Reading a nanobody interface on a Wolbachia UPF0758 protein

The starting design is a nanobody that sits against a mostly helical surface of a UPF0758 domain-containing protein from an unclassified Wolbachia. All structures and outcomes here are computed, not measured.

Target: MNNNNNKSKDKNEFREEIERIRQSGGGKALLNHEIVAIFLSVVHGKTQAQAIARRLIDKYSGISKIFSQEMDDLKMVEGVTDDTTAIISCVKNLS

Starting design: QVQLQESGGGLVQAGGSLRLSCAASGSIEGFIFLGWYRQAPGKQRELVAVIVLSFGGAADSVKGRFTISRDNAKNTVYLQMDSLRPEDTAVYYCNAFYLGPGPTRYWGQGTQVTVSS

Co-folded model of the target and the binder:
């Protein structure tokens, strides 16, 4: 197996872990933009995090695609700041 | 309500290492995000590293030098800082974020790290 399969498996485990916590809290399965909004909430207010997350998913169609972007390109999306790219880089670098 | 207390800061030579600790007054297992921020004089506070659920990651600016971890039995979050540089000089803050009805953030008081050349 190549390294791309391992990275996809790690990102799937991250998504599954978030969904597990939501379900133990009585929630429902999370959509990609909801997952992004959760980690953007580290640096943004809830409404702003949701809006930015929707824009990022609408533009890039997936969480792994967001992580493959250069930080300067991400900042072209409305609402994305240096704080936004910092949390994105932390989540991209998760291990 | 959880209280956070940082320790482990100090004066260190460039190239040296420090380990910061963040002791929580209660369980940290219920927090989705645990993190370290830093603020240098005259600069805005910046995120340095985060644990999301069971995974830790460092920001690009410190990737490969800083490692975040936690010990749930001790209710403690750690930041291992290696290959320190003078630009790492800052007050380091521990942060915990509970995602639920009305998300709540908890901050420590900070610990000073000074890296001399």
């Amino acid at each position: 197996m190549n390294n791309n399969n391992n990275k996809s498996k790690d990102k799937n485990e991250f998504r599954e872990e978030i969904e597990r916590i939501r379900q133990s809290g009585g929630g429902k399965a999370l959509l990609n933009h909801e997952i992004v909004a959760i980690f953007l909430s580290v640096v943004h207010g809830k409404t702003q995090a949701q809006a930015i997350a929707r824009r990022l998913i609408d533009k890039y169609s997936g969480i792994s695609k967001i992580f493959s972007q250069e930080m300067d390109d991400l900042k072209m999306v409305e609402g994305v700041t240096d704080d936004t790219t910092a949390i994105i880089s932390c989540v991209k670098n998760l291990s | 309500q959880v209280q956070l207390q940082e320790s482990g800061g100090g004066l260190v030579q460039a190239g040296g290492s420090l380990r910061l600790s963040c002791a929580a007054s209660g369980s940290i297992e219920g927090f989705i995000f645990l993190g370290w921020y830093r603020q240098a004089p005259g600069k805005q506070r910046e995120l340095v590293a985060v644990i999301v659920l069971s995974f830790g990651g460092a920001a690009d600016s410190v990737k490969g030098r800083f490692t975040i971890s936690r010990d749930n039995a001790k209710n403690t979050v750690y930041l291992q800082m290696d290959s320190l540089r003078p630009e790492d000089t800052a007050v380091y803050y521990c942060n915990a974020f509970y995602l639920g009805p009305g998300p709540t953030r908890y901050w420590g008081q900070g610990t000073q790290v000074t890296v001399s050349s």

Numbering runs sequentially along each chain, without an antibody numbering scheme. From CDR1, binder I32 meets target I21, and F33 nestles against target I38, F39 and V42. CDR2 lies along target E13, F14, E17, I21 and the stretch from C90 to S95. From CDR3, binder F97, L99 and R105 reach target I38, S41 and V42. The framework also contributes, touching target V42 and the helix running from A86 to N93.

Each round mutates the parent, the best design so far, which is initially the starting design.

Round 1. How do A58->N and R105->L together change predicted affinity for the target?

Prediction: They probably lower it sharply. In the parent, binder A58 hydrogen-bonds through its backbone to target N93, while R105 lies against target V42 and hydrogen-bonds to the backbone of S41 and V42. Leucine's side chain cannot make such bonds, but the variant has no reliable placement, and the two mutations cannot be judged separately.

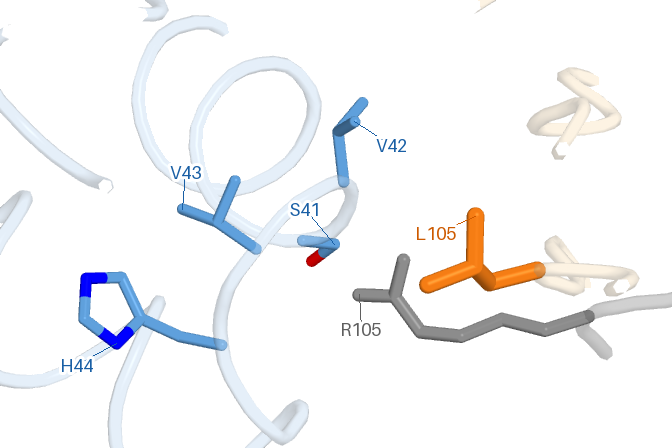
R105->L near target S41, V42 and H44, with the old side chain gray, the new one orange and target residues blue. Only one of the repeated predictions is pictured each time, with dashes for its possible hydrogen bonds; the text follows the consensus of the predictions, so the two can differ.

Round 2. Would A58->N with R105->Y strengthen the binder's modelled grip?

Prediction: No, it weakens the grip greatly, leaving the pose uncertain. Tyrosine can donate a hydrogen bond but lacks arginine's charge and flexibility. Since both rounds include A58->N, that mutation could also account for the losses.

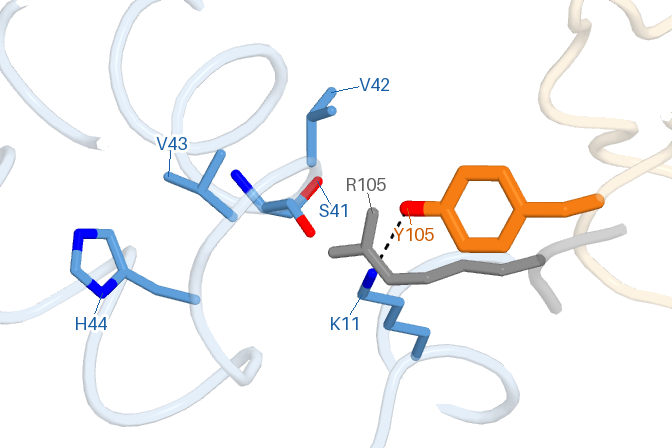
R105->Y near target S41, V42, V43 and H44.

Round 3. How would A58->M alone change the binder's computed engagement with the target?

Prediction: It weakens engagement, and no dependable pose emerges. Methionine retains the backbone atoms that bond to target N93, so the likelier difficulty is fitting a longer side chain this close to the helix.

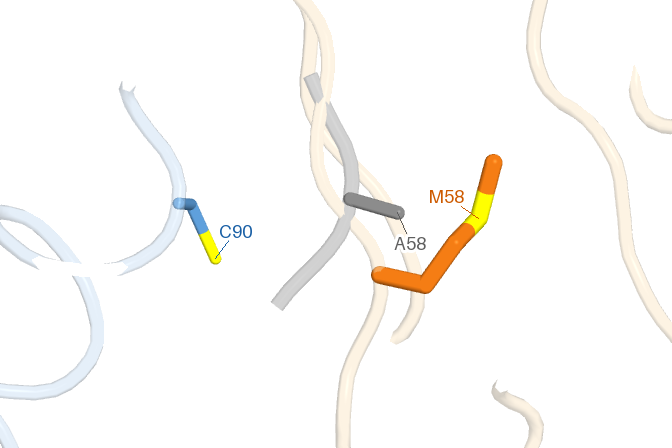
A58->M beside target C90.

Round 4. How do G56->S and R105->E change predicted affinity?

Prediction: They probably lower it a great deal, with no trustworthy pose. Binder G56 makes a backbone-to-backbone hydrogen bond with target S95, and serine may restrict the turn that allows it. At 105, glutamate replaces a hydrogen-bond donor with an acceptor, a poor partner for backbone carbonyls. Either could be responsible.

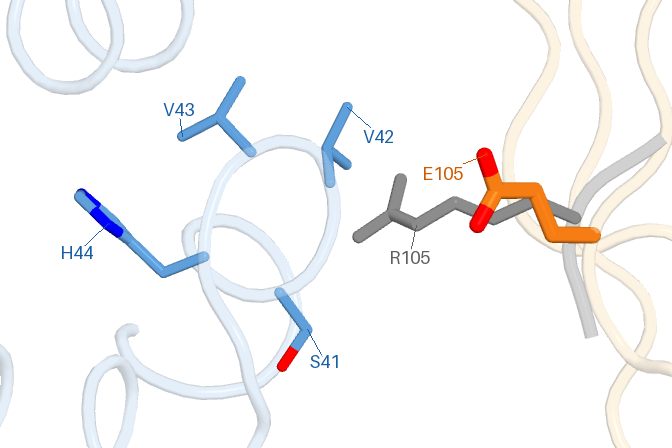
R105->E near target S41, V42 and H44, with the variant overlaid on the parent's pose.

Round 5. Would F33->Y tighten the modelled grip?

Prediction: No, it loosens it, and the placement becomes doubtful. Binder F33 sits among the nonpolar target residues I38, F39 and V42. Tyrosine adds only a hydroxyl, which plausibly finds neither room nor a bonding partner there.

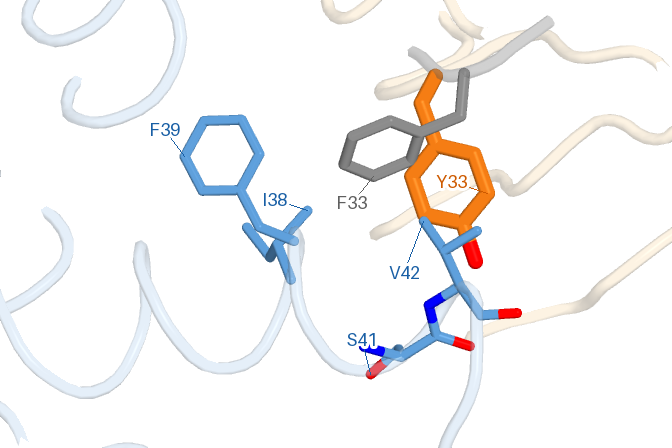
F33->Y among target I38, F39, S41 and V42.

Round 6. How would R105->K change computed engagement?

Prediction: It weakens engagement, and the pose is unresolved. Lysine keeps the positive charge, so charge alone appears insufficient. Arginine's broad, flat guanidinium group may be what lets it bridge the backbone of target S41 and V42.

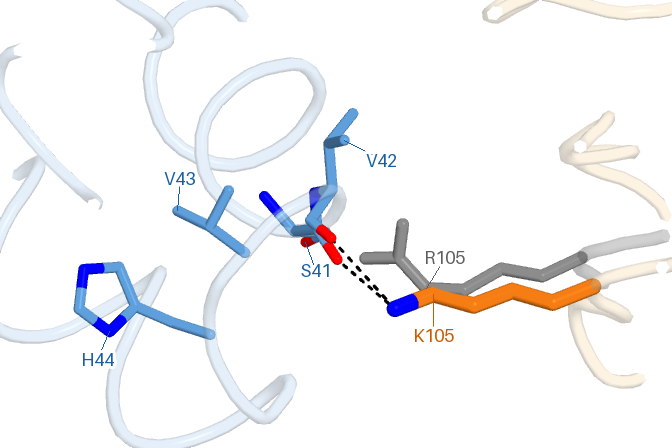
R105->K near target S41, V42, V43 and H44.

Round 7. What does G56->F do to predicted affinity?

Prediction: It probably lowers it steeply, and the binder finds no clear position. The parent's bond to target S95 requires the two backbones to approach closely. A bulky ring could obstruct that approach or distort the turn.

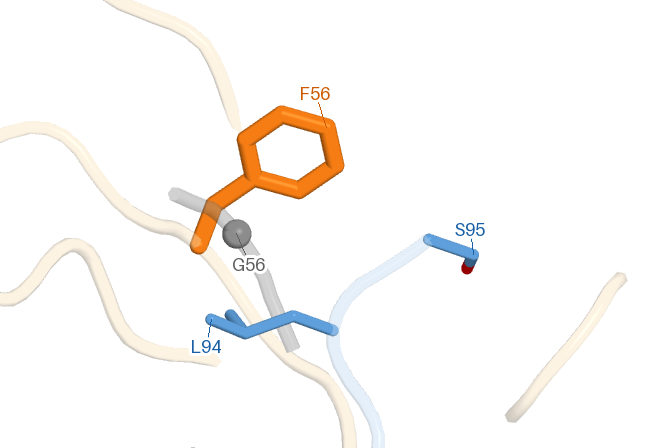
G56->F beside target L94 and S95.

Round 8. Would A59->Y strengthen the modelled grip?

Prediction: No, the grip becomes much weaker, without a credible pose. Binder A59 only grazes target S89, C90 and N93. Light contact need not mean spare room, and tyrosine probably crowds the helix.

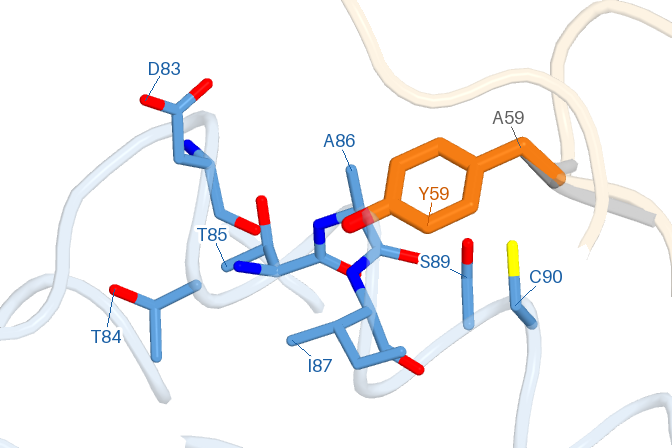
A59->Y near target A86, I87, S89 and C90, with the variant overlaid on the parent's pose.

Round 9. How would G57->S change computed engagement?

Prediction: It weakens engagement and leaves the placement unsure. Binder G57 just brushes target C90, N93 and L94, but it lies between two residues that make backbone bonds to the target. Even a small side chain may disturb their geometry.

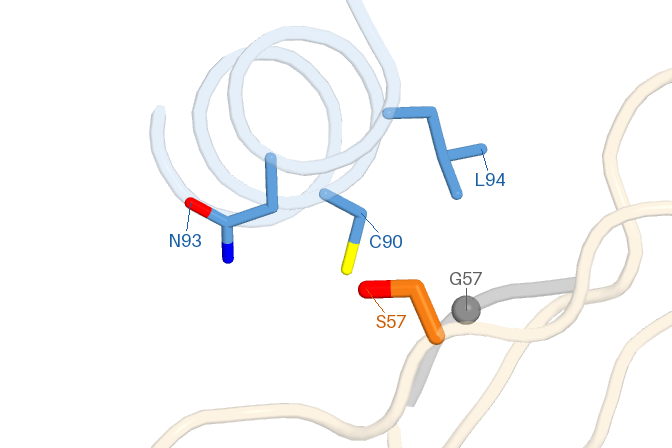
G57->S beside target C90, N93 and L94.

Round 10. How do V50->T and L53->R change predicted affinity?

Prediction: They probably lower it substantially, and no firm pose results. Binder V50 rests against target C90, and L53 against target E17 and I21. Both mutations put polar groups into nonpolar side-chain positions. Arginine could in principle pair with E17, but the combination shows no benefit, and neither mutation is isolated.

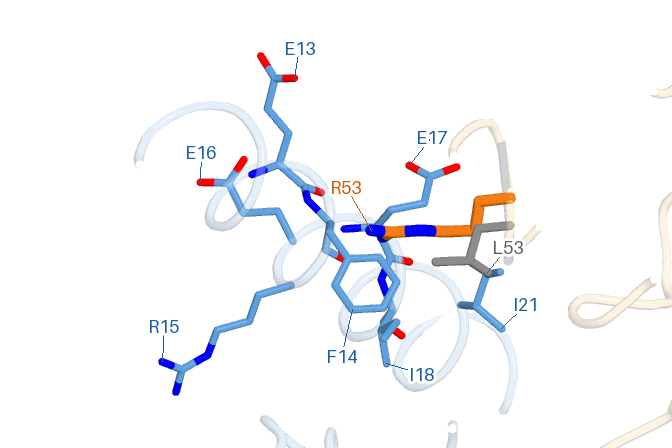
L53->R near target F14, E17, I18 and I21, with the variant overlaid on the parent's pose.

Round 11. Would G56->D improve the modelled grip?

Prediction: No, it weakens the grip severely, and the pose is again uncertain. Every variant replacing this glycine has lost ground, whether with serine (in a pair), phenylalanine or aspartate. That suggests the bond to target S95 depends on glycine's small size or backbone freedom.

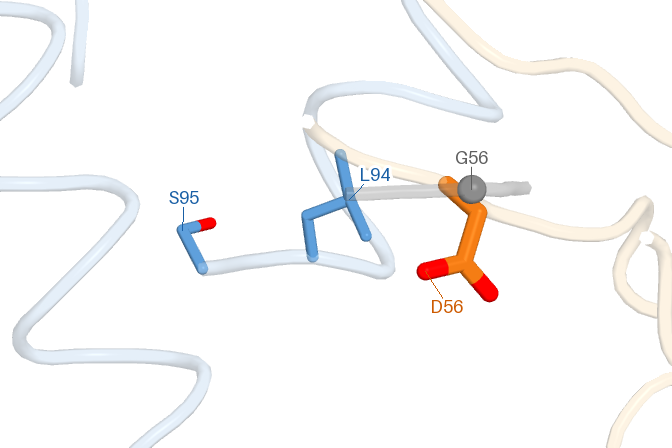
G56->D beside target L94 and S95.

Round 12. How would V52->I with F55->M change computed engagement?

Prediction: The pair strengthens engagement, and this variant becomes the parent. Binder V52 touches target F14 and L94, whereas I52 touches F14. At 55, phenylalanine's contacts with target E13 and L94 give way to methionine's with E17, L94 and S95. Binder S54 also gains a hydrogen bond to target E17. A flexible nonpolar chain may fit this surface better than a rigid ring, though the gain belongs to the pair.

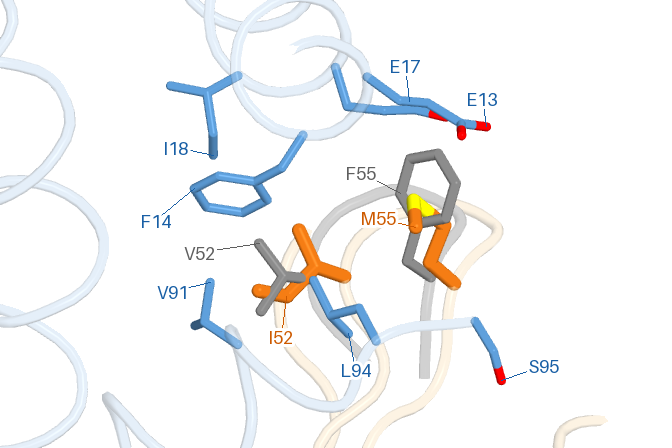
F55->M and V52->I near target F14, E17, L94 and S95.

Round 13. How does A59->M change predicted affinity?

Prediction: It probably lowers it heavily, with no reliable placement. Binder A59 skims target A86, S89, C90 and N93. Flexible methionine fares poorly just as rigid tyrosine does, which points to a lack of space.

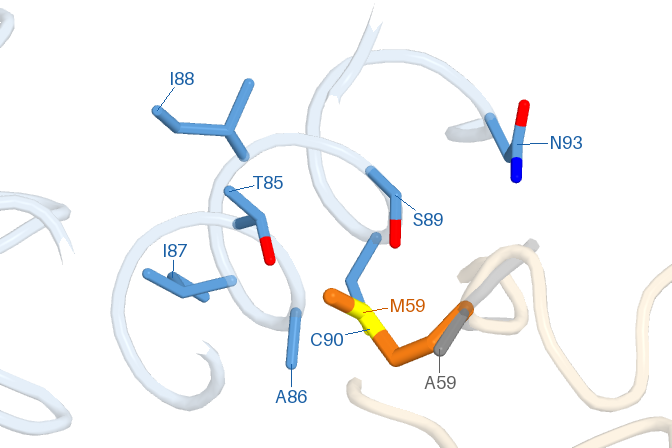
A59->M near target A86, S89, C90 and N93, with the variant overlaid on the parent's pose.

Round 14. Would S54->D strengthen the modelled grip?

Prediction: Yes, it strengthens binding, and D54 carries forward into the new parent. Binder S54 hydrogen-bonds to target E17, while aspartate makes no lasting target contact. The contacts do not explain the gain, since a bond is lost and a negative charge appears near a glutamate. An effect on the loop's shape is one possibility.

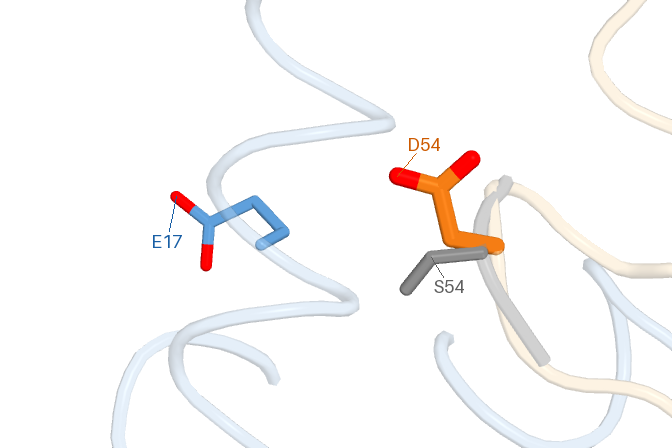
S54->D near target E17.

Round 15. How would L99->G change computed engagement?

Prediction: It weakens engagement. In this parent's modelled pose, binder L99 leans on target F14 rather than I38. Glycine gives up that contact and only faintly touches target K7 and K11. The loss of nonpolar surface, perhaps with a floppier CDR3, is the likely cost.

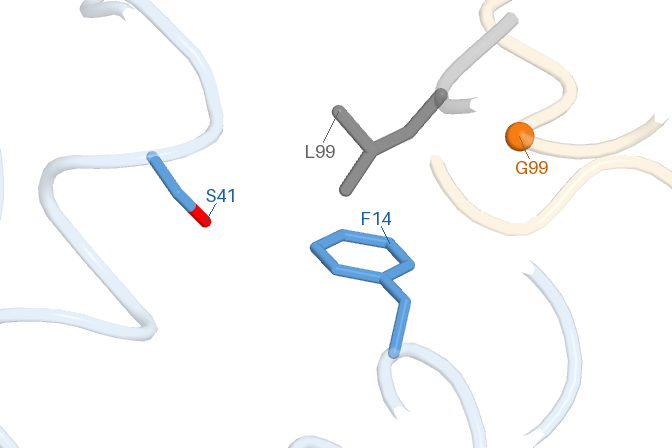
L99->G with target F14 and S41.

Round 16. How does F33->L change predicted affinity?

Prediction: It probably lowers it sharply. Binder F33 now touches target F14 and V42, and leucine keeps only V42. Taken with the tyrosine result, this suggests the site suits a full aromatic ring without a polar tip.

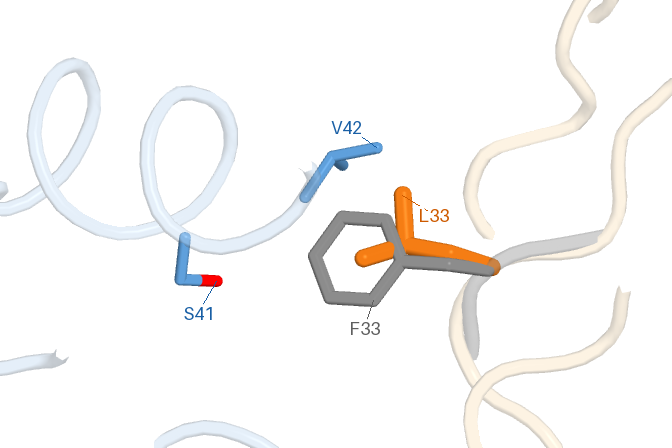
F33->L near target S41 and V42, with the parent overlaid on the variant's pose.

Round 17. Would G30->H with L53->G strengthen the modelled grip?

Prediction: Yes, it strengthens binding, and both mutations are kept. Neither glycine nor histidine at binder position 30 makes a persistent target contact. L53 presses against target R15 and I18 in the parent, while G53 only brushes E17, and binder F33 regains target F39. Removing the leucine may let the binder settle differently, but its effect cannot be separated from the histidine's.

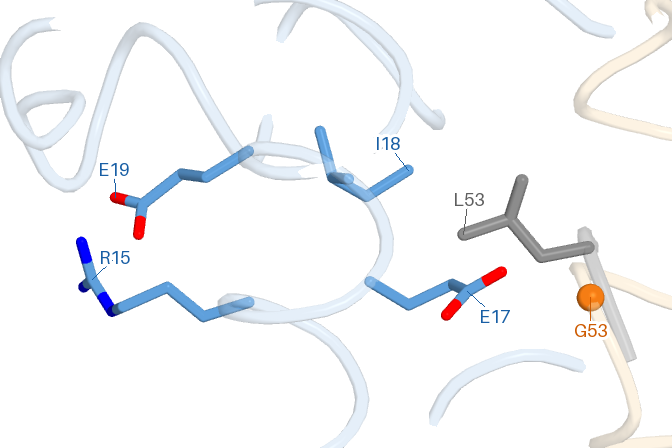
L53->G near target R15, E17 and I18.

This last variant is the best design overall. It carries G30->H, V52->I, L53->G, S54->D and F55->M, has a confidently modelled interface, and is predicted to bind far better than the starting design.

Final design: QVQLQESGGGLVQAGGSLRLSCAASGSIEHFIFLGWYRQAPGKQRELVAVIIGDMGGAADSVKGRFTISRDNAKNTVYLQMDSLRPEDTAVYYCNAFYLGPGPTRYWGQGTQVTVSS

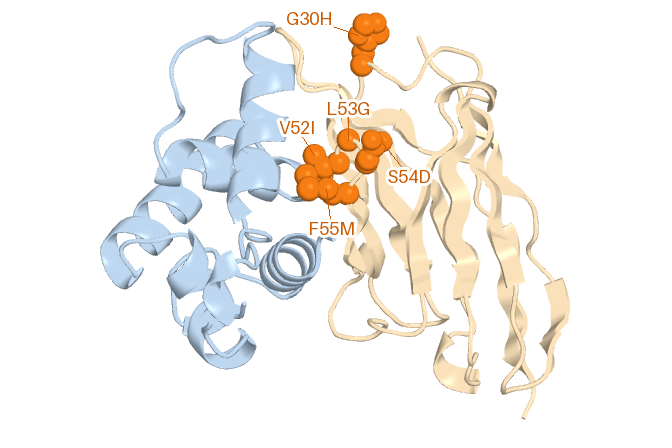
The final complex, with the target pale blue, the binder pale orange and side chains that differ from the start as orange spheres.

For this target, the predictions favor nonpolar side chains over its nonpolar patches. Binder F33 covers target I38, F39 and V42, with I32, F97 and L99 adding contacts at target I21, S41, V42 and I38. Binder L47 and V50 cover target I87 and C90, while I52 and M55 share target F14 and L94. Of these, I32, L47 and F97 go untested.

The predictions also favor hydrogen bonds to the target's backbone. Arginine at binder 105 reaches target S41 and H44 in the final design, and the untested Y37 reaches V42. The small binder residues G56, G57, A58 and A59 appear to let CDR2 approach closely enough to bond with target N93 and S95. Beside them, the untested binder D60 forms a salt bridge with target K92, and both D60 and K63 hydrogen-bond to N93.

The changes to avoid, on these predictions, are larger side chains at binder 56 through 59, tyrosine or leucine at 33, glycine at 99, and replacing R105, even with lysine. The most promising room for adjustment lies at binder 52 through 55, where the favored combination keeps nonpolar side chains at 52 and 55 and gives up direct contact at 53 and 54 almost entirely.